User: How does this 64-residue minibinder sit on its target, a chorismate mutase from Pseudomonadota?

Target: MRKSQNLALQRNLIMEIDEEICLLLAERQKVTREVQKLKAEKKMPKEDLEWEDEQNQNLVMLAKRYHLNDKTLLSVWNSIRNDVKRNSNVPNALLDATVFECYDEGRIKSCI

Starting binder: SAREVLRESERAVDELPAGTKNRIALLLAGQRYRNAVKRGDPGAAEASLQTMRDTLRQVEREQQ

Predicted complex (target, then binder):
Amino acid sequence: MRKSQNLALQRNLIMEIDEEICLLLAERQKVTREVQKLKAEKKMPKEDLEWEDEQNQNLVMLAKRYHLNDKTLLSVWNSIRNDVKRNSNVPNALLDATVFECYDEGRIKSCI
Amino acid sequence: SAREVLRESERAVDELPAGTKNRIALLLAGQRYRNAVKRGDPGAAEASLQTMRDTLRQVEREQQ
């Protein structure tokens, strides 16, 4: 077994996992935008500390289930929540288009 | 064909509400297909296409 080849294979697996994490984070962001629209329609405050506490309790349970460090997971979600509060997101249409295209020569290439 | 499945999946994703199971399943299968082609794994590529077909069939059933 070649060490450099095995390492490269493992790094590629990590990258593919990271891409799926990013895809789910983008999907989460779209749902969060819908929640913000609903809050605006009902004249609710944007920040909801009771909801964030409920999220944190759920994250601790998920950390236990999947054998993850709960402090790390909570820190990651703090960053995700802070990013949503700052806004400025990639347009949904552009993000979706790249998932279903063949990358042959760059950013966007149809597989047709 | 792969092109037709990918195109149909993209259209379905554009119409499905964000965060729903079928939308996420199509997005993940599309990502896996692209990565399988990139690394030269035709078995994984075909498995991903089949997942998209099955998910599209489920979408059609749920719209009835």

Model: The binder's second helix lies along an acidic target helix. Binder Arg23, Arg32 and Arg39 form salt bridges with target Glu27, Glu20 and Glu16, respectively, while binder Leu27 and Leu28 cover target Leu23. The binder's first helix rests on target Phe100. All structures and binding changes here are computed predictions, not measurements.

User: Each round mutates the incumbent, the best binder so far. Could p.Arg23Glu with p.Leu26Phe cost it some grip?

Model: Yes, the predicted grip loosens sharply. Binder Arg23 pairs with target Glu27 and Asp96, whereas Leu26 only grazes target Phe100. The variant has no reliable placement. Putting an acid beside two acids is a plausible cause, though this round cannot separate the mutations.

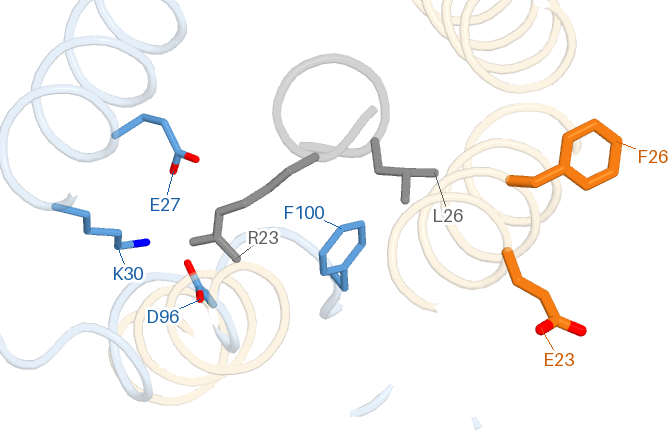
p.Arg23Glu and p.Leu26Phe overlaid on the earlier pose near target Glu27, Lys30, Asp96 and Phe100, with old side chains gray, new ones orange and target residues blue. The close-ups each come from a single predicted structure, whose polar contacts are dashed; some don't hold up in repeat predictions, and the text doesn't count them.

User: If we swap in p.Leu28Asn and p.Arg34Gln, does the binder hold on differently?

Model: Yes, it is predicted to lose much of its hold. Binder Leu28 lies against target Glu20 and Leu23, and Arg34 hydrogen-bonds to the backbone of target Thr98. No convincing pose remains, perhaps through losing hydrophobic cover, arginine's reach, or both.

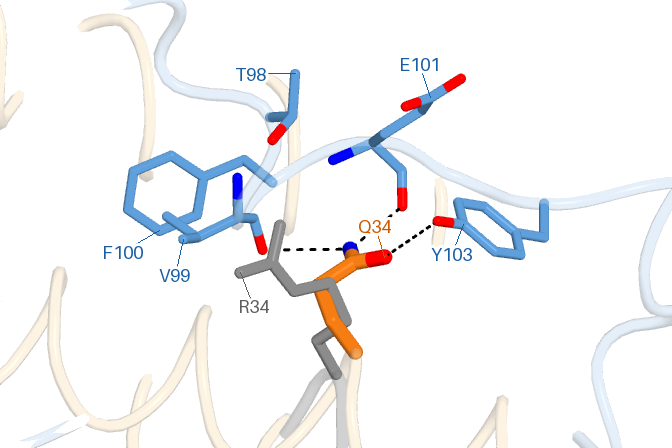
p.Arg34Gln with target Thr98, Val99 and Phe100.

User: Explain briefly how p.Arg23Trp changes binding.

Model: It severely erodes predicted binding. The complex becomes too uncertain to read contacts from. Tryptophan is bulky and uncharged, so it cannot replace the salt bridges to target Glu27 and Asp96.

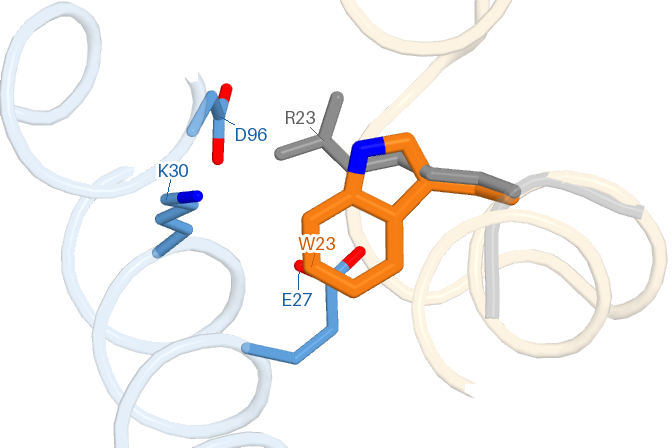
p.Arg23Trp overlaid on the earlier pose beside target Glu27, Lys30 and Asp96.

User: Rate p.Arg23Glu alone: helps, hurts or neutral?

Model: It hurts badly in the prediction. Again there is no dependable pose, so this mutation suffices without p.Leu26Phe. Since both tryptophan and glutamate fare poorly, pairing with the target's acids probably outweighs arginine's proximity to target Lys30.

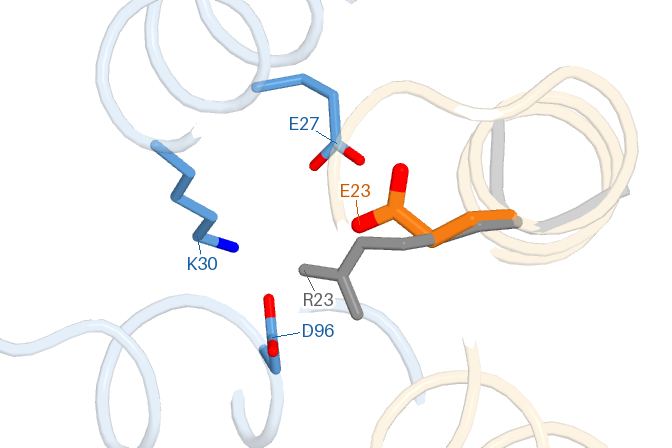
p.Arg23Glu overlaid on the earlier pose beside target Glu27, Lys30 and Asp96.

User: Rank p.Tyr33Phe against the incumbent: which binds more strongly?

Model: The variant is predicted stronger and becomes the incumbent. Binder Tyr33 has no consistent partner, but Phe33 nestles against target Val99 and Tyr103. Dropping the hydroxyl probably makes the ring easier to bury. The pose moves too: binder Ser9, Glu10 and Val13 leave target Phe100, while Arg3 reaches it and Ala2 meets target Tyr103.

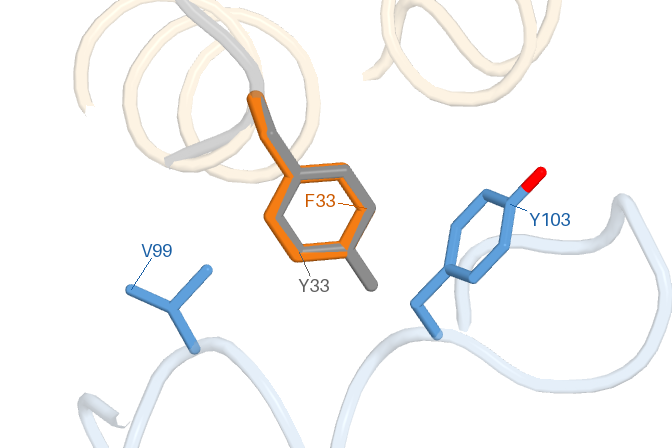
p.Tyr33Phe with target Val99 and Tyr103, the old binder overlaid on the new pose.

User: Could p.Gln31Leu weaken the grip?

Model: No, the modelled grip stays about the same, so the incumbent stands. Like glutamine, leucine lies against target Glu19, Glu20 and Leu23, but it gives up a hydrogen bond to the Glu19 backbone. Binder Arg34 gains a salt bridge to that glutamate, which may compensate.

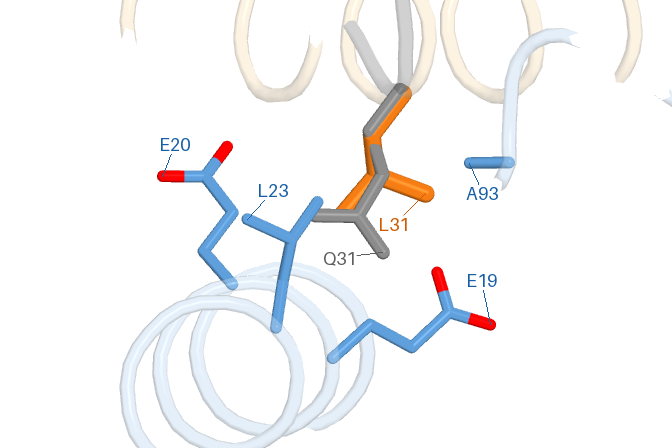
p.Gln31Leu with target Glu19, Glu20 and Leu23.

User: With p.Arg23Val and p.Val37Leu, does the hold change?

Model: Yes, the predicted hold weakens drastically. Binder Arg23 bridges to target Glu27, and Val37 fits among target Val99, Cys102, Tyr103 and Ile108. The variant finds no credible pose. Losing arginine could explain that, leaving the effect of Leu37 unknown.

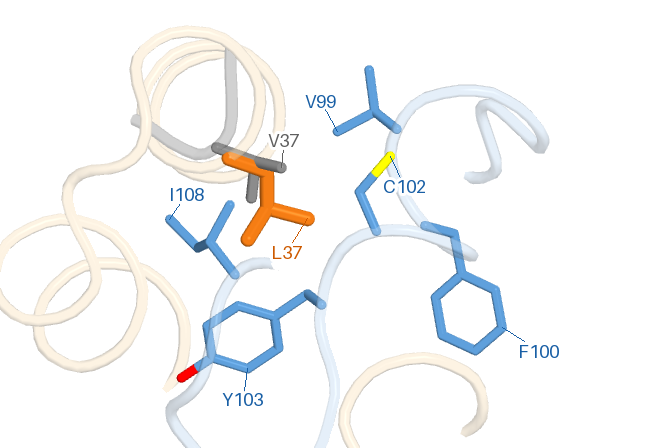
p.Val37Leu overlaid on the earlier pose among target Val99, Cys102, Tyr103 and Ile108.

User: What do p.Arg7Ala and p.Ala45Gln do to binding?

Model: They erode predicted binding. Binder Arg7 only brushes target Leu95, while Ala45, in the third helix, sits against target Tyr103. Neither replacement keeps a stable contact, and the pose shifts. Glutamine may be too large there, though either mutation could be responsible.

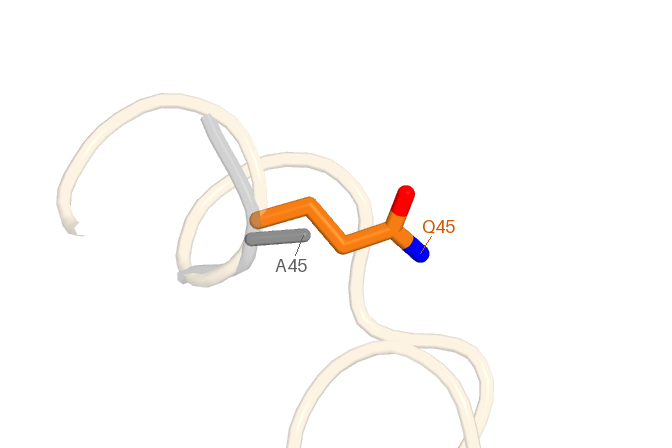
p.Ala45Gln, the old binder overlaid on the new pose, with no target residue near enough to draw.

User: How would you rate p.Arg3Met with p.Asn35Gln?

Model: The pair is predicted to hurt. Binder Met3 keeps arginine's contact with target Phe100 and adds Glu101. Gln35 retains asparagine's contacts with target Glu16 and Glu19, adding a hydrogen bond to the Glu16 backbone. Binder Gln31 loses target Glu20, but the contacts do not clearly explain the decline.

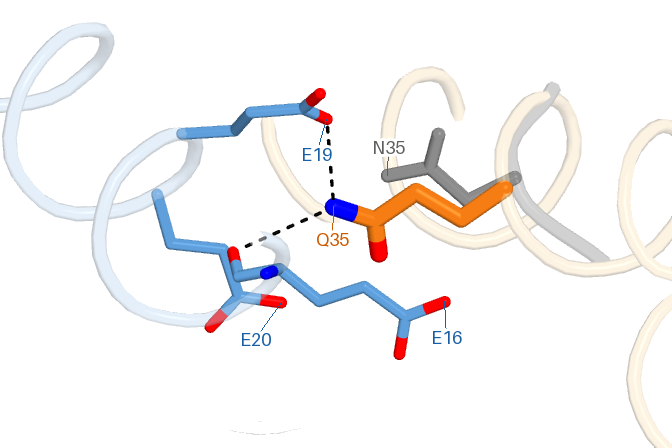
p.Asn35Gln with target Glu16, Glu19 and Glu20.

User: Which binds more strongly, the incumbent or p.Gln31Leu with p.Arg34Lys?

Model: The variant appears stronger in the model, and both mutations carry forward. Binder Leu31 again covers target Glu19, Glu20 and Leu23. Arg34 hydrogen-bonds to the backbone of target Ala93 and touches Asp96 and Val99; Lys34 keeps Val99 and forms a salt bridge with Glu19. Leu31 alone is neutral, so lysine seems to contribute here, though it is untested without leucine.

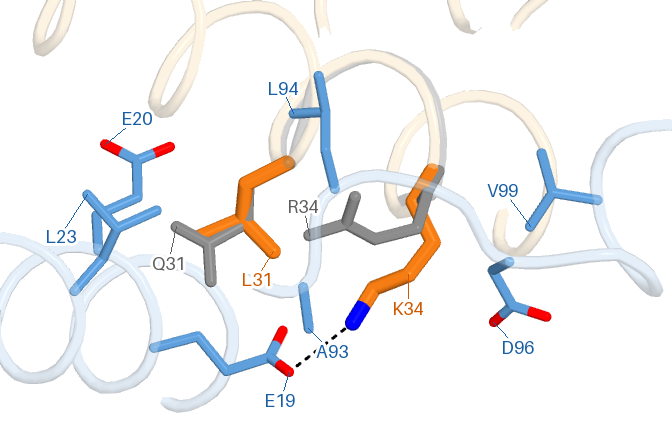
p.Gln31Leu and p.Arg34Lys with target Glu19, Glu20, Leu23, Ala93 and Val99.

User: Could p.Phe33Ala cost some grip?

Model: Yes, the computed grip loosens. Binder Ala33 touches target Phe100 but loses the ring's contacts with Val99 and Tyr103. A methyl group probably cannot fill that hydrophobic space.

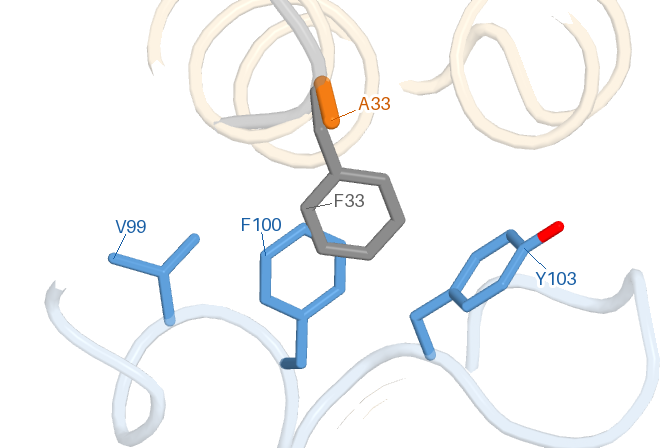
p.Phe33Ala with target Val99, Phe100 and Tyr103.

User: If we introduce p.Leu28Val and p.Lys34Leu, is the hold any different?

Model: Yes, the binder is expected to lose some hold. Its shorter Val28 scarcely reaches target Glu20 and Leu23. Leu34 still touches target Val99 but cannot form lysine's salt bridge to Glu19. Either loss could matter.

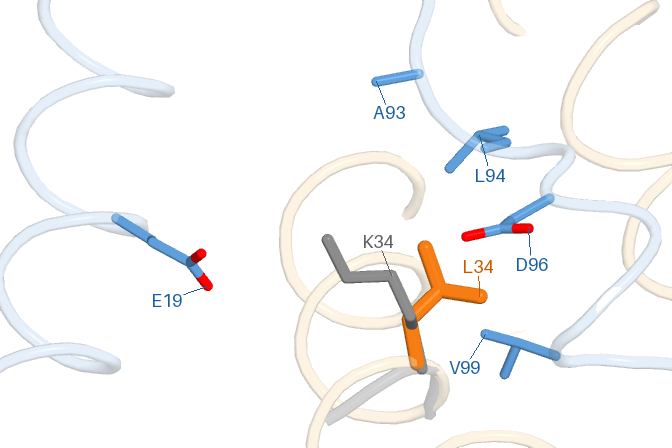
p.Lys34Leu with target Glu19 and Val99.

User: How do p.Val37Phe and p.Asp41Met affect binding?

Model: They reduce predicted binding. Binder Val37 rests on target Val99 and Tyr103, while loop residue Asp41 skims target Ile108. Neither replacement makes a lasting contact, and binder Lys34 loses target Val99. Phenylalanine may be too bulky, but its effect is not isolated.

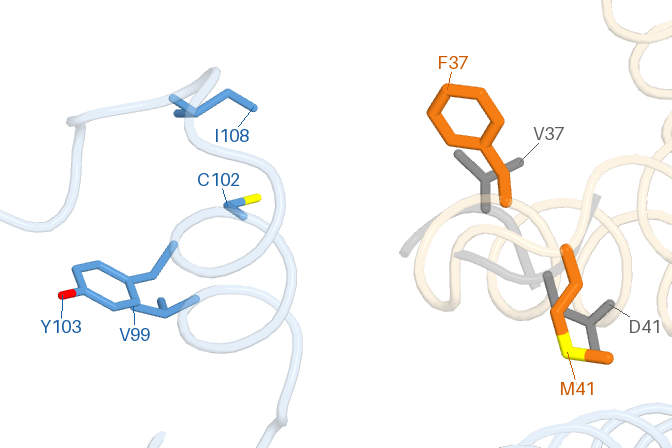
p.Val37Phe and p.Asp41Met with target Val99, Tyr103 and Ile108.

User: Does p.Phe33Asn with p.Asp41Glu help, hurt or do neither?

Model: It hurts greatly in the model. Binder Asn33 loses target Val99 and Tyr103, and Glu41 lacks even aspartate's faint contact with target Ile108. The pose shifts, and binder Lys34 and Val37 also leave target Val99. A small polar residue at 33 probably suits this patch poorly, though Glu41 may contribute.

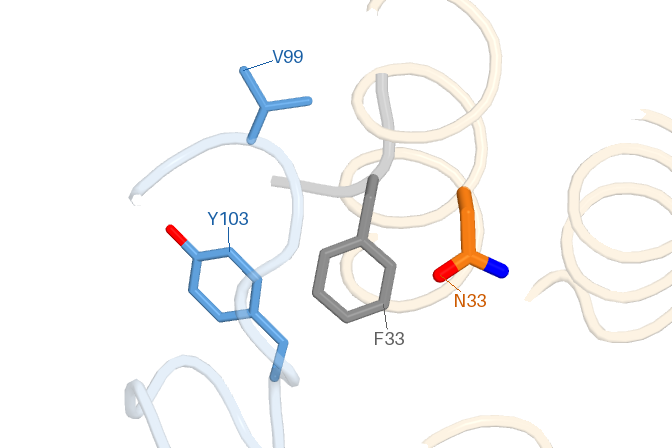
p.Phe33Asn with target Val99 and Tyr103.

User: Rank p.Glu10Ala with p.Arg39Asp against the incumbent.

Model: The variant is predicted to bind more strongly and takes over. Binder Ala10 keeps glutamate's contact with target Leu95 but not Leu94, which binder Val13 now touches. Asp39 trades arginine's salt bridge with target Glu16 for a hydrogen bond to target Asn12, leaving like charges close together. Removing an acid beside the leucines may offset that, but neither mutation can be credited alone.

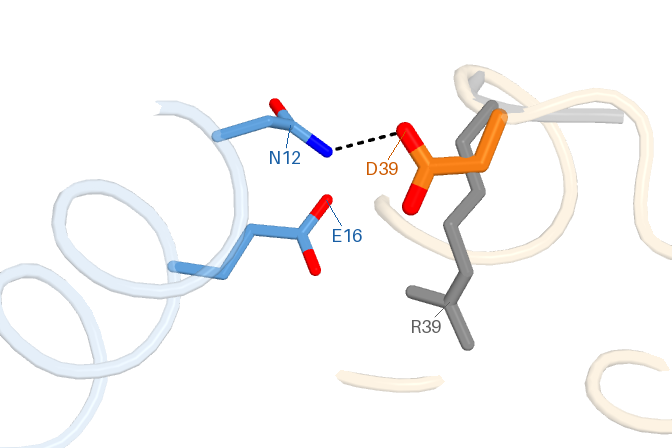
p.Arg39Asp with target Asn12 and Glu16.

User: Might p.Arg3Tyr and p.Asp39His loosen the grip?

Model: Yes, the predicted grip slackens. Binder Tyr3 lies on target Phe100, forfeiting the salt bridge Arg3 now makes with target Glu101. His39 hydrogen-bonds to target Glu16 instead of Asn12, and binder Lys34 loses its bridge to target Glu19. The lost charge pairs may outweigh the new contacts.

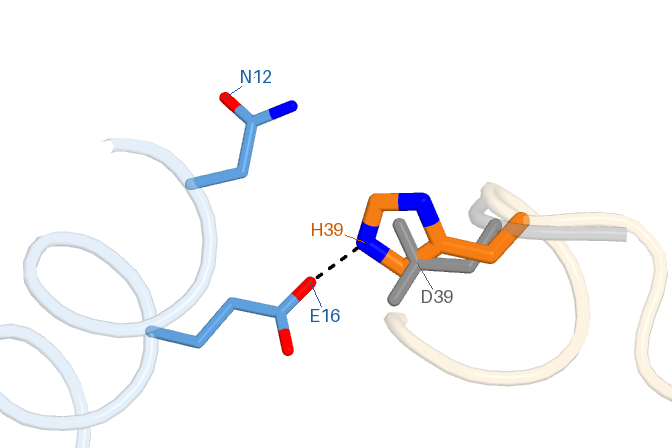
p.Asp39His with target Asn12 and Glu16.

User: If we swap in p.Lys34Arg, does the binder hold on differently?

Model: Not really; the predicted hold is much the same, and lysine stays. Both side chains bridge to target Glu19 and lie against Ala93 and Val99. In this background, either long, positive residue seems to serve.

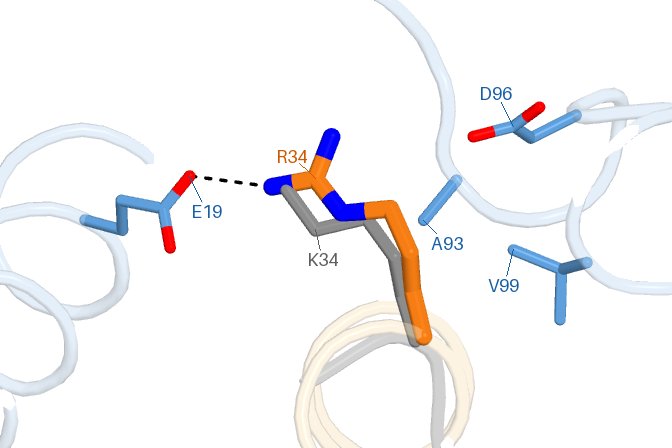
p.Lys34Arg with target Glu19, Ala93 and Val99.

User: Explain how p.Pro42His changes binding.

Model: It leaves predicted binding essentially unchanged, so proline stays. Binder Pro42, in the third helix, touches target Ile108, whereas histidine only grazes target Ile112. That edge contact appears dispensable.

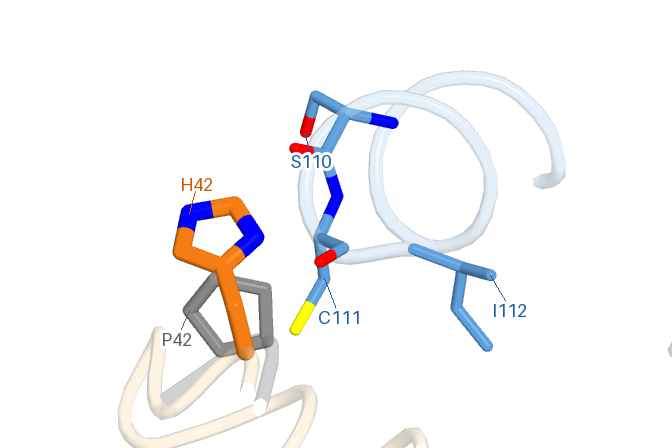
p.Pro42His with target Ser110, Cys111 and Ile112, the old binder overlaid on the new pose.

User: Rate p.Gly19Asn with p.Phe33Tyr.

Model: Together they are predicted to hurt severely. The backbone of binder loop residue Gly19 hydrogen-bonds to target Glu27; Asn19 touches target Val31 instead. Binder Tyr33 loses target Val99 and hardly reaches Tyr103, and the first helix slides back to its starting contacts with target Phe100. This fits the earlier preference for phenylalanine, though the loop mutation may add to the loss.

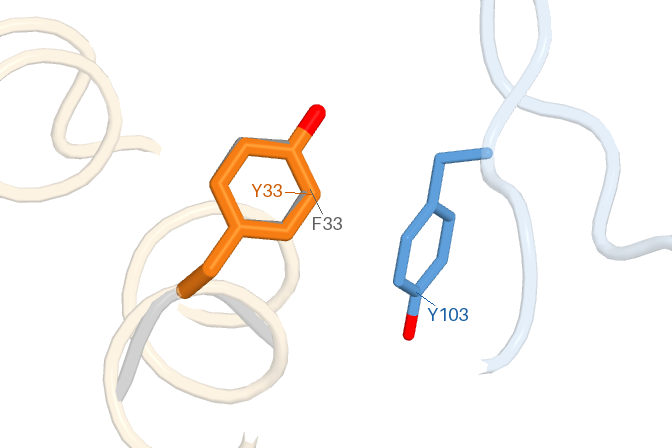
p.Phe33Tyr with target Tyr103, the old binder overlaid on the new pose.

User: Which design is best overall?

Model: The incumbent carrying p.Glu10Ala, p.Gln31Leu, p.Tyr33Phe, p.Arg34Lys and p.Arg39Asp. It is predicted to bind far better than the start, with a confidently modelled interface.

Final binder: SAREVLRESARAVDELPAGTKNRIALLLAGLRFKNAVKDGDPGAAEASLQTMRDTLRQVEREQQ

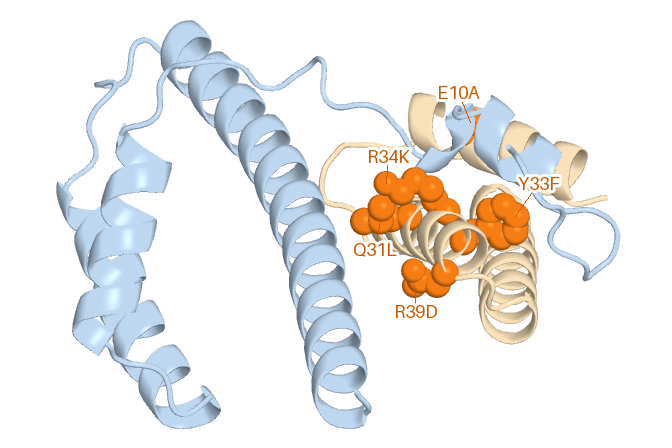
The final complex, target pale blue and binder pale orange, with side chains that differ from the start as orange spheres.

User: What does this target want from a binder?

Model: The predictions favor positive side chains facing its acidic helix. Binder Arg23, paired with target Glu27, has the clearest support, since every variant replacing it fares much worse. Lysine or arginine at binder position 34 can reach target Glu19. Binder Arg32 and Asn35 also engage the target's acids, though neither is tested alone. Not every salt bridge is needed: the best design has aspartate at binder position 39, near target Glu16.

They also favor well-fitted hydrophobic packing. Binder Phe33 against target Val99 and Tyr103 is preferred to tyrosine or alanine. Binder leucines 27, 28 and 31 cover target Leu23, though glutamine does about as well at 31. The first helix covers target Leu94, Leu95 and Phe100, and the compact binder residues Val37 and Ala45 flank target Tyr103.

The changes to avoid, by these predictions, are removing the positive charge at binder position 23 and making 33 small or polar. Paired mutations suggest, less firmly, keeping Arg3 and Gly19, and avoiding a shorter side chain at 28, an uncharged one at 34, or extra bulk at 37 and 45.